Minibinder variants against a bacterial MoaD/ThiS family protein

The starting design is an 84-residue helical minibinder that rests its third and fourth helices against the target, a bacterial MoaD/ThiS family protein. The structures and binding effects described here may be plausible, but all are computed and none is measured.

Target sequence: MDITLKFTAQIKDVVGKASDTVTANDGTNLQQLLTNLGGIYGERFKAILFDEKGAYRHSNLIVINQSQVNYEDNVTLADGMEITLMSPISGG

Starting design: ENIREILEEVEKGKDFFNPKELKELIEEIRKLVENIENKKKKEDVEEILEIFKKVVKNKERKGEKVSKQVVVKFLQIILAVLEQ

Predicted structure:
Amino acid sequence: MDITLKFTAQIKDVVGKASDTVTANDGTNLQQLLTNLGGIYGERFKAILFDEKGAYRHSNLIVINQSQVNYEDNVTLADGMEITLMSPISGG
Amino acid sequence: ENIREILEEVEKGKDFFNPKELKELIEEIRKLVENIENKKKKEDVEEILEIFKKVVKNKERKGEKVSKQVVVKFLQIILAVLEQ
């Protein structure tokens, strides 16, 4: 399935682009996707989402299609979802 | 700065906000940033405000309120952009 990513502000600066499309296996959940994105976009991006112990940073916001979602709910993703990531954290 | 004062008032306030209050808050923030000379910061804040507005409209459509925690996070992100 294809997921559209939107990056804002500090995340956009770290990634170097405002959006991207990624392919995920059917049945992939939000938490797994975010972990995989760390492998794609590098250590600065990973540090925005997760602390050095691998724990998710709850200061971040996740919006799927206009609905704010919580990392803990670990929603199942569907084809064509648009996920917007926002953070007050600098990757730098 | 005025947005930091807004954040502090939200943190001290109620646990849930209705969409009408948040639409007014978004417009207040838009006016506060309207005259920012730094074009990148202005554009980044406007982008965040547009997302915030869409989230609020989605909650309004469902007849739901927005939690304080979500509002605080949006404000913290806006402040981080402005304070870069």
């Amino acid at each position: 399935m294809d997921i559209t990513l939107k990056f804002t502000a500090q995340i956009k600066d770290v990634v170097g682009k405002a959006s991207d499309t990624v392919t995920a296996n059917d049945g992939t959940n939000l938490q797994q996707l975010l972990t995989n994105l760390g492998g794609i976009y590098g250590e600065r991006f990973k540090a925005i989402l997760f602390d050095e112990k691998g724990a998710y940073r709850h200061s971040n916001l996740i919006v799927i299609n206009q609905s704010q979602v919580n990392y803990e709910d670990n929603v199942t993703l569907a084809d064509g979802m648009e996920i917007t990531l926002m953070s007050p954290i600098s990757g730098g | 700065e005025n947005i930091r004062e807004i954040l502090e008032e939200v943190e001290k306030g109620k646990d849930f906000f209705n969409p009408k209050e948040l639409k007014e808050l978004i417009e207040e923030i838009r006016k506060l940033v309207e005259n920012i000379e730094n074009k990148k910061k202005k554009e980044d804040v406007e982008e965040i405000l547009e997302i915030f507005k869409k989230v609020v409209k989605n909650k309004e459509r469902k007849g739901e309120k927005v939690s304080k925690q979500v509002v605080v996070k949006f404000l913290q992100i806006i402040l981080a952009v402005l304070e870069q």

On the binder's third helix, Lys40 forms a salt bridge with target Asp13, while Asp44 and Glu47 both pair with target Lys12. Binder Ile51, Phe74 and Ile77 gather around target Met86, and the fourth helix also covers target Leu61 and Pro88. Each variant is built on the best design so far, the incumbent, and compared with it. Mutations are always in the binder.

The first variant changes phenylalanine 74 to leucine, isoleucine 77 to leucine and alanine 80 to arginine. Phe74 and Ile77 both touch target Leu61 and Met86, Ile77 also reaches Ser87 and Pro88, and Ala80 rests on Pro88. Computed binding goes down sharply. Arg80 keeps its contact, but Leu74 loses target Met86 and only grazes Leu61, which Leu77 no longer reaches. Thinner hydrophobic cover is a likely cause.

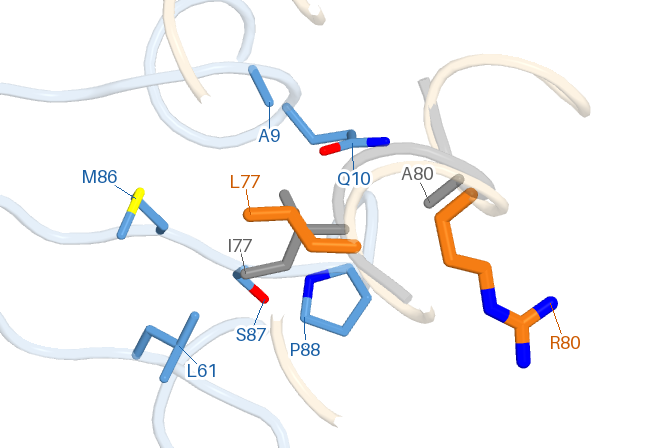
Isoleucine 77 to leucine and alanine 80 to arginine near target Leu61, Met86 and Pro88, with old side chains gray, new ones orange and target residues blue. Each close-up shows one of several predicted models, with close polar atoms joined by dashes; the discussion ignores those that don't recur across predictions.

Next come isoleucine 3 to valine, away from the interface, and glutamine 76 to isoleucine, where the glutamine only brushes target Pro88. Computed binding goes up, and both mutations enter the incumbent. Ile76 now packs against Pro88. A nonpolar side chain suits the proline ring and may explain the gain, though Val3 could contribute.

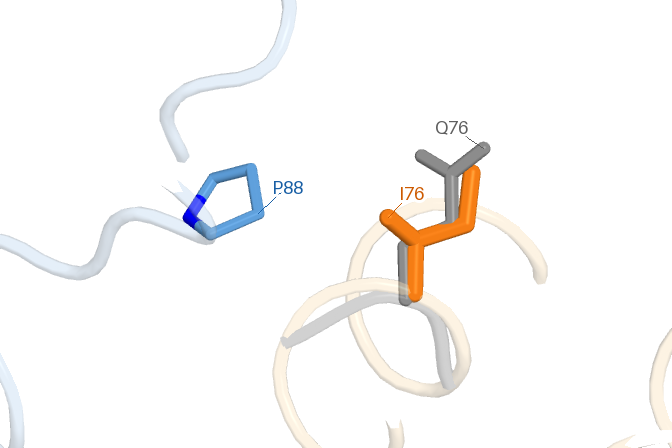
Glutamine 76 to isoleucine, with target Pro88.

Aspartate 44 to tryptophan is paired with valine 70 to glutamine. Asp44 touches target Ala9 and bridges to Lys12, despite the like charge of Asp13 nearby; Val70 lies against target Gln68. The variant is dropped, as computed binding goes down steeply. Trp44 spreads over target Ala9, Gln10 and Asp13, and Gln70 adds a hydrogen bond to Gln68. These contacts apparently fail to make up for the lost salt bridge.

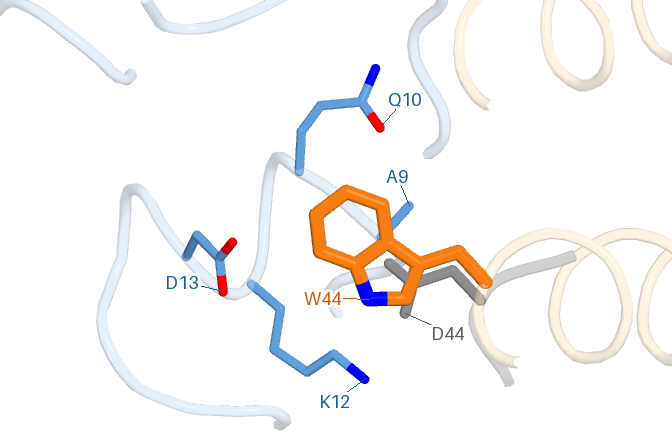
Aspartate 44 to tryptophan, with target Ala9, Gln10, Lys12 and Asp13.

Another variant takes lysine 73 to isoleucine and isoleucine 76 to proline. Lys73 hydrogen-bonds to the backbone of target His58 and leans on Leu61, while Ile76 covers Pro88. Computed binding goes down by a wide margin. Ile73 cannot make the hydrogen bond, and Pro76 hardly reaches the target. Binder Phe74 and Ile77 both leave Leu61, suggesting that proline, which lacks a backbone NH, distorts the fourth helix.

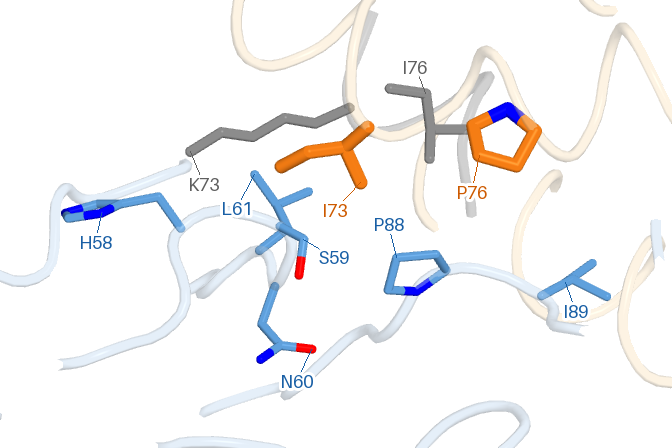
Lysine 73 to isoleucine and isoleucine 76 to proline, with target His58, Leu61, Pro88 and Ile89.

Glutamate 47 to leucine and lysine 73 to histidine alter the residue touching target Thr8 and Lys12 and the one bonded to His58. Here computed binding goes down. Leu47 keeps Thr8 but has no charge for Lys12. His73 bonds to the backbone of target Ser59 instead, and binder Ile76 slips off Pro88. Any of these shifts could be responsible.

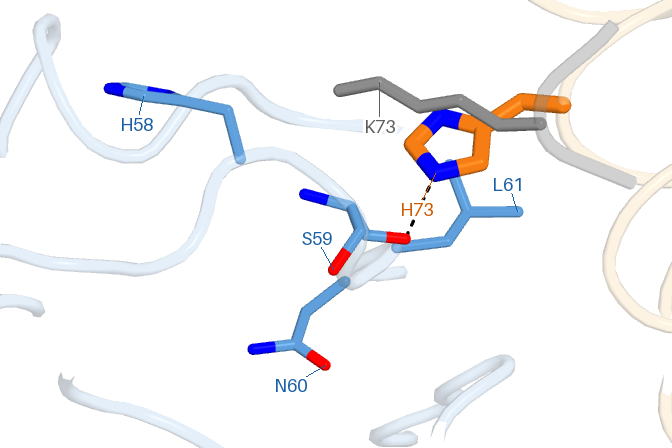
Lysine 73 to histidine, with target His58, Ser59 and Leu61.

Leucine 25 to isoleucine and glutamate 28 to aspartate fall on the second helix, where neither residue has a lasting target contact. Computed binding goes up, so both are carried forward. The new residues also stay off the target, but binder Ile51 gains contact with target Thr84, and binder Asn58 hydrogen-bonds to Ser67. A subtle repositioning of the third helix may be behind this.

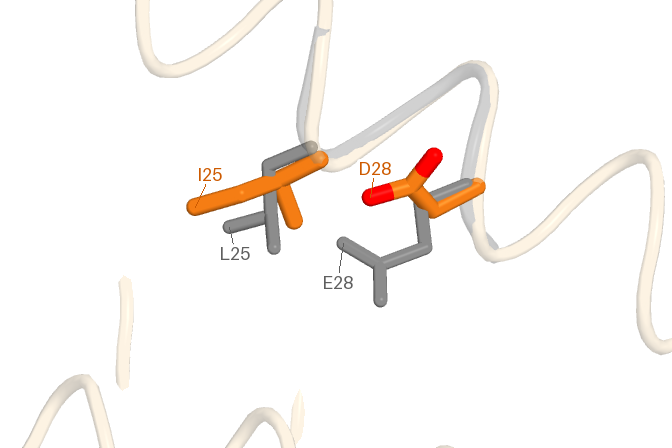
Leucine 25 to isoleucine and glutamate 28 to aspartate, with no target residue close enough to draw.

Three mutations follow: glutamate 47 to aspartate, lysine 54 to glutamate and lysine 73 to valine. Glu47 contacts target Thr8 and Lys12, Lys54 skims Gln66, and Lys73 holds His58 and Leu61. Against the incumbent, computed binding goes down. The shorter Asp47 keeps its salt bridge but loses Thr8, and Glu54 settles against Gln66. Val73 cannot bond to His58, and binder Asn58 releases Ser67, so lost hydrogen bonds are a plausible cost.

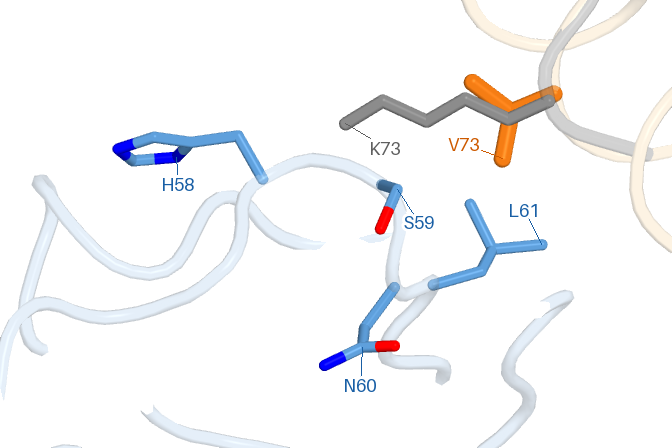
Lysine 73 to valine, with target His58, Ser59 and Leu61.

Aspartate 44 to serine comes with isoleucine 51 to methionine, replacing one partner of target Lys12 and a residue lying on Thr84 and Met86. The result is that computed binding goes down. Met51 extends to target Val63, but Ser44 has no salt bridge and scarcely meets Ala9. Binder Asn58 also loses its bond to Ser67. The polar losses may outweigh the extra packing.

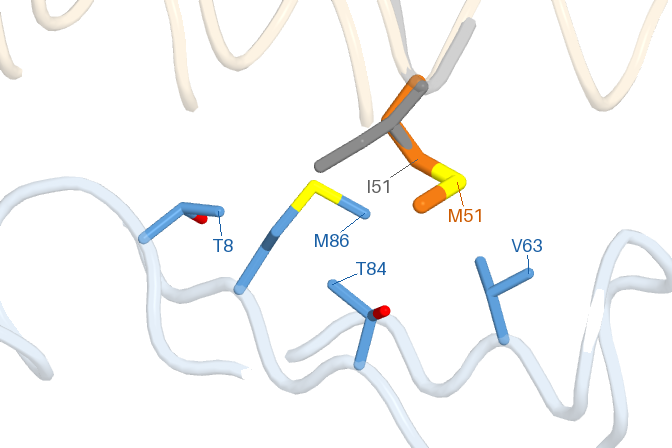
Isoleucine 51 to methionine, with target Thr8, Val63, Thr84 and Met86.

Asparagine 18 to threonine, in a loop, and lysine 31 to alanine, on the second helix, involve residues clear of the target. Computed binding is about unchanged, and neither is kept. The replacements make no steady contact either, which fits their apparent tolerance.

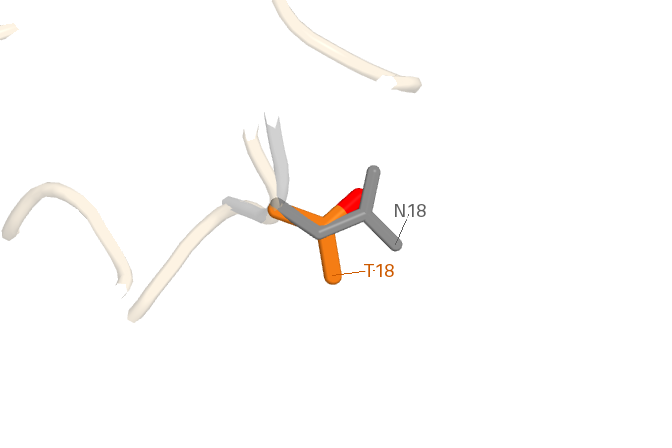
Asparagine 18 to threonine, with no target residue in range.

The third helix then receives aspartate 44 to proline, glutamate 47 to glutamine and asparagine 58 to isoleucine. The two acids pair with target Lys12, and Asn58 touches Gln66 and bonds to Ser67. Computed binding goes down heavily. Both bridges to Lys12 vanish, as do the Ser67 bond and the bridge from binder Lys40 to target Asp13. Losing this charge network probably matters, and proline may also strain the helix.

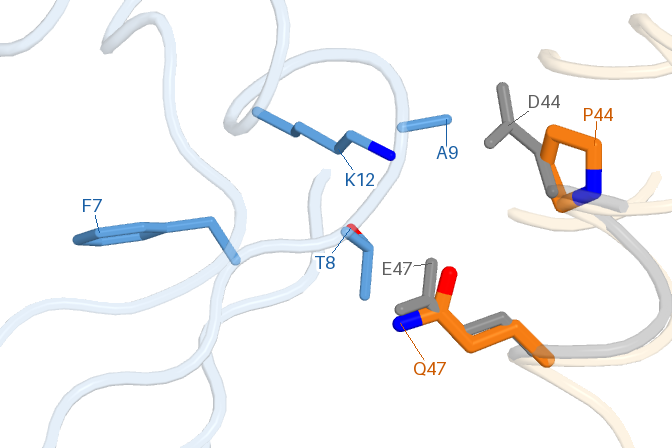
Glutamate 47 to glutamine and aspartate 44 to proline, with target Phe7, Thr8, Ala9 and Lys12.

Glutamate 47 to aspartate returns, alongside isoleucine 51 to leucine and isoleucine 77 to valine. The original residues touch target Thr8 and Lys12, Thr84 and Met86, and the patch from Leu61 to Pro88, respectively. With these, computed binding goes down. Leu51 adds target Val63, but Asp47 loses Thr8 and Val77 falls short of Leu61. The shortened side chains seem to fill the interface less well.

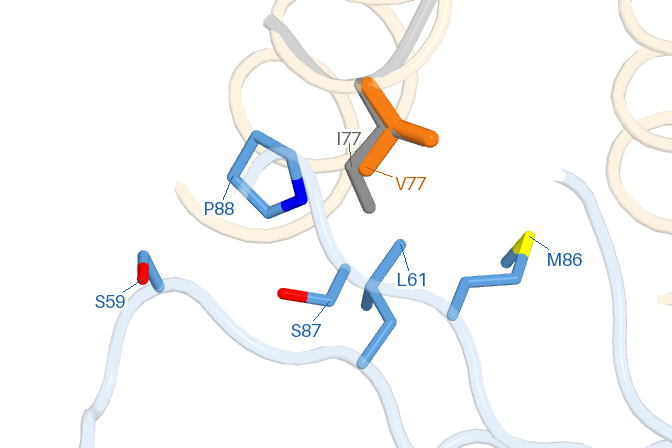
Isoleucine 77 to valine, with target Leu61, Met86, Ser87 and Pro88.

Glutamate 47 to serine and isoleucine 77 to histidine again replace a partner of target Lys12 and the residue spanning Leu61, Met86, Ser87 and Pro88. Computed binding goes down a long way. Ser47 loses hold of the target, and binder Ile76 leaves Pro88. His77 hydrogen-bonds to the backbones of target Ser59 and Met86, but burying a polar ring in this greasy patch may be costly, on top of the missing salt bridge.

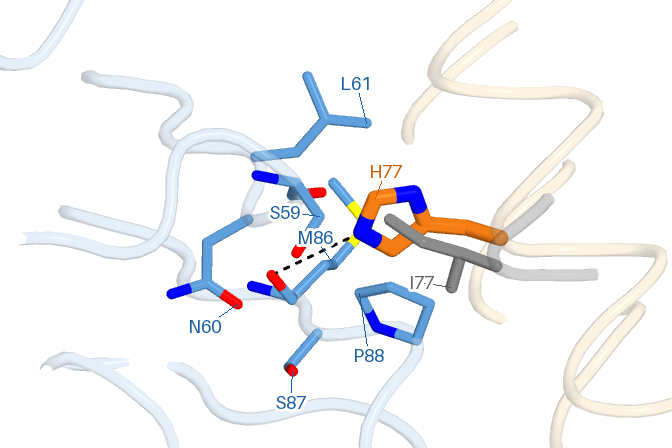
Isoleucine 77 to histidine, with target Ser59, Asn60, Leu61, Met86 and Pro88.

Arginine 4 to glutamine, glutamate 24 to glutamine and leucine 32 to isoleucine all lie on the first two helices, without steady target contacts. Computed binding goes up, and all three join the incumbent. None of the new residues engages the target, so the contacts leave this gain unexplained.

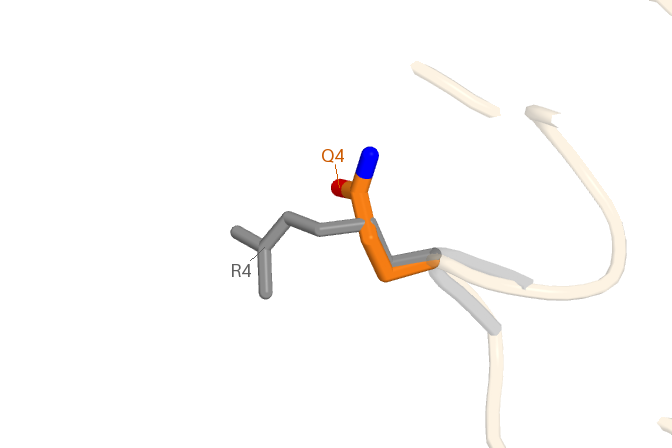
Arginine 4 to glutamine, with no target residue near enough to show.

Phenylalanine 17 to tyrosine and glutamate 27 to serine also change residues outside the interface. Computed binding holds roughly level, and the incumbent stands. Tyr17 and Ser27 offer their hydroxyl groups to no steady partner on the target.

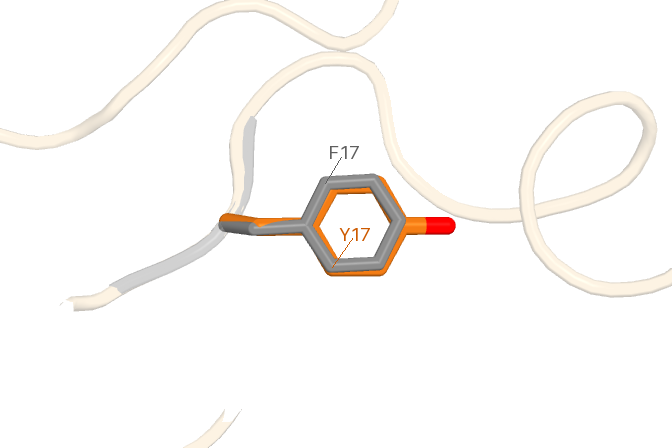
Phenylalanine 17 to tyrosine, with no target residue close by.

Glutamate 34 to arginine, glutamate 50 to aspartate and valine 66 to methionine replace three residues with no persistent target contact. There is no real change in computed binding, and the set is left behind. All three stay off the target, perhaps why even a charge reversal is tolerated.

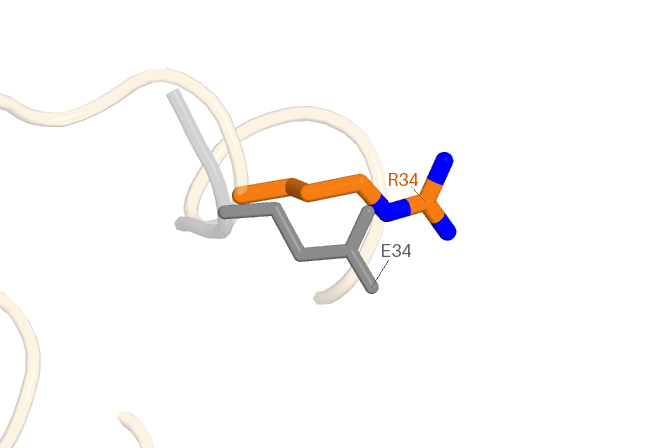
Glutamate 34 to arginine, with no target residue within drawing distance.

Lysine 54 to histidine accompanies lysine 73 to phenylalanine. The first lysine grazes target Gln66, and the second contacts His58 and Leu61. Computed binding goes down. His54 sits more firmly on Gln66 and Phe73 retains Leu61, but the His58 hydrogen bond is gone. That loss is common to every replacement of Lys73 tried, making it a likely contributor.

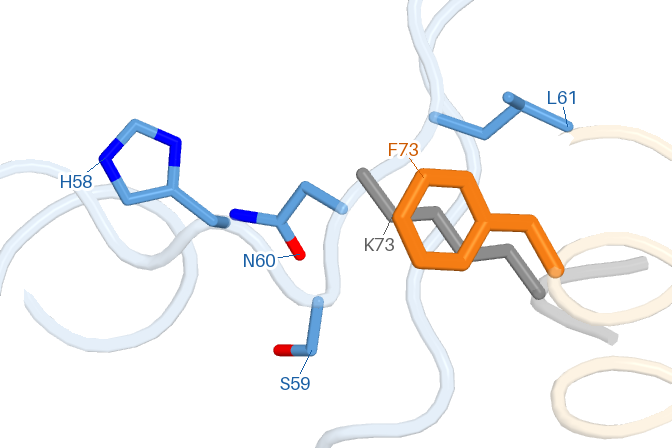
Lysine 73 to phenylalanine, with target His58, Ser59 and Leu61.

Lysine 62 to arginine and isoleucine 76 to valine modify a glancing contact with target Ser67 and the packing on Pro88. Computed binding stays much the same, and neither is adopted. Both contacts persist, suggesting that a smaller branched side chain is enough for Pro88.

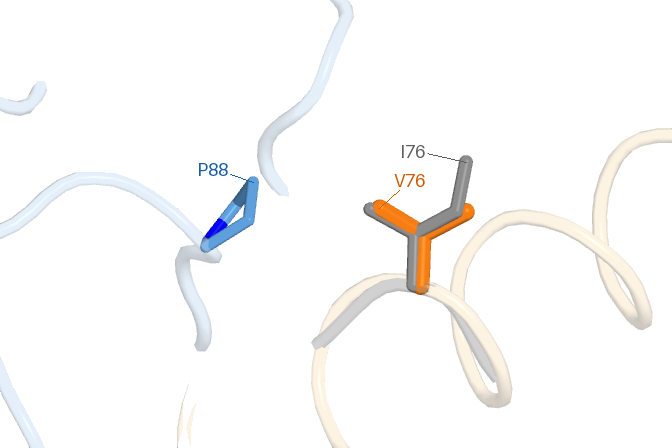
Isoleucine 76 to valine, with target Pro88.

Isoleucine 77 to leucine is now combined with valine 81 to glycine. Ile77 covers target Leu61, Met86, Ser87 and Pro88, while Val81 lightly touches Ala9 and Gln10. Computed binding goes down. Leu77 keeps all four partners this time, but Gly81 loses Ala9, binder Asp44 loses Lys12, and binder Ile51 leaves Thr84. Flexible glycine may loosen the helix and its neighbor, though its effect is not isolated.

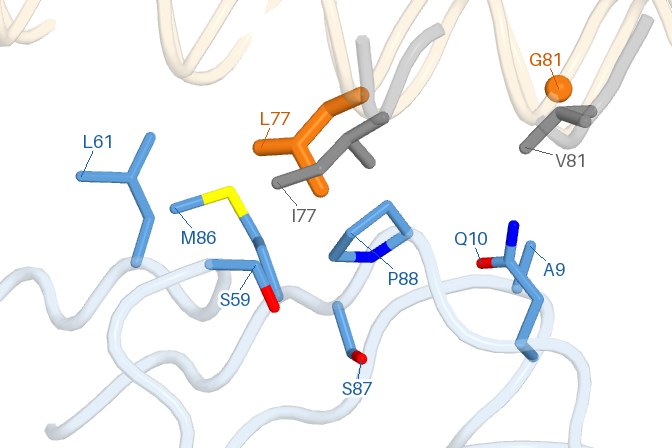
Isoleucine 77 to leucine and valine 81 to glycine, with target Ala9, Gln10, Leu61, Met86 and Pro88.

The best design overall carries Val3, Gln4, Gln24, Ile25, Asp28, Ile32 and Ile76. Its computed binding is far above that of the start, and its interface is predicted with confidence. Of these residues, only Ile76 steadily touches the target.

Final design: ENVQEILEEVEKGKDFFNPKELKQIIEDIRKIVENIENKKKKEDVEEILEIFKKVVKNKERKGEKVSKQVVVKFLIIILAVLEQ

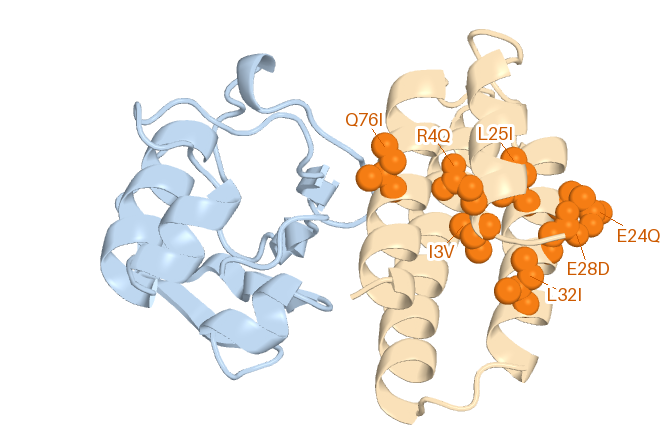
The final complex, with the target pale blue, the binder pale orange and side chains that differ from the start as orange spheres.

For this target, the predictions favor a hydrophobic center with polar edges. Binder Ile51, Phe74 and Ile77 cover target Met86, with the latter two also on Leu61, and isoleucine or valine at 76 suits Pro88. Around them, the favored designs keep Asp44 and Glu47 for target Lys12, Lys40 for Asp13, Asn58 for Ser67 and Lys73 for the His58 backbone.

The predictions disfavor removing either acid, replacing Lys73, shrinking Phe74, making position 77 smaller or polar, and putting proline or glycine in the contact helices. Because the mutations come in groups, these lessons are inferences from recurring patterns. New contacts bring no predicted benefit in variants that also give up these anchors, while modest changes on the first two helices can help.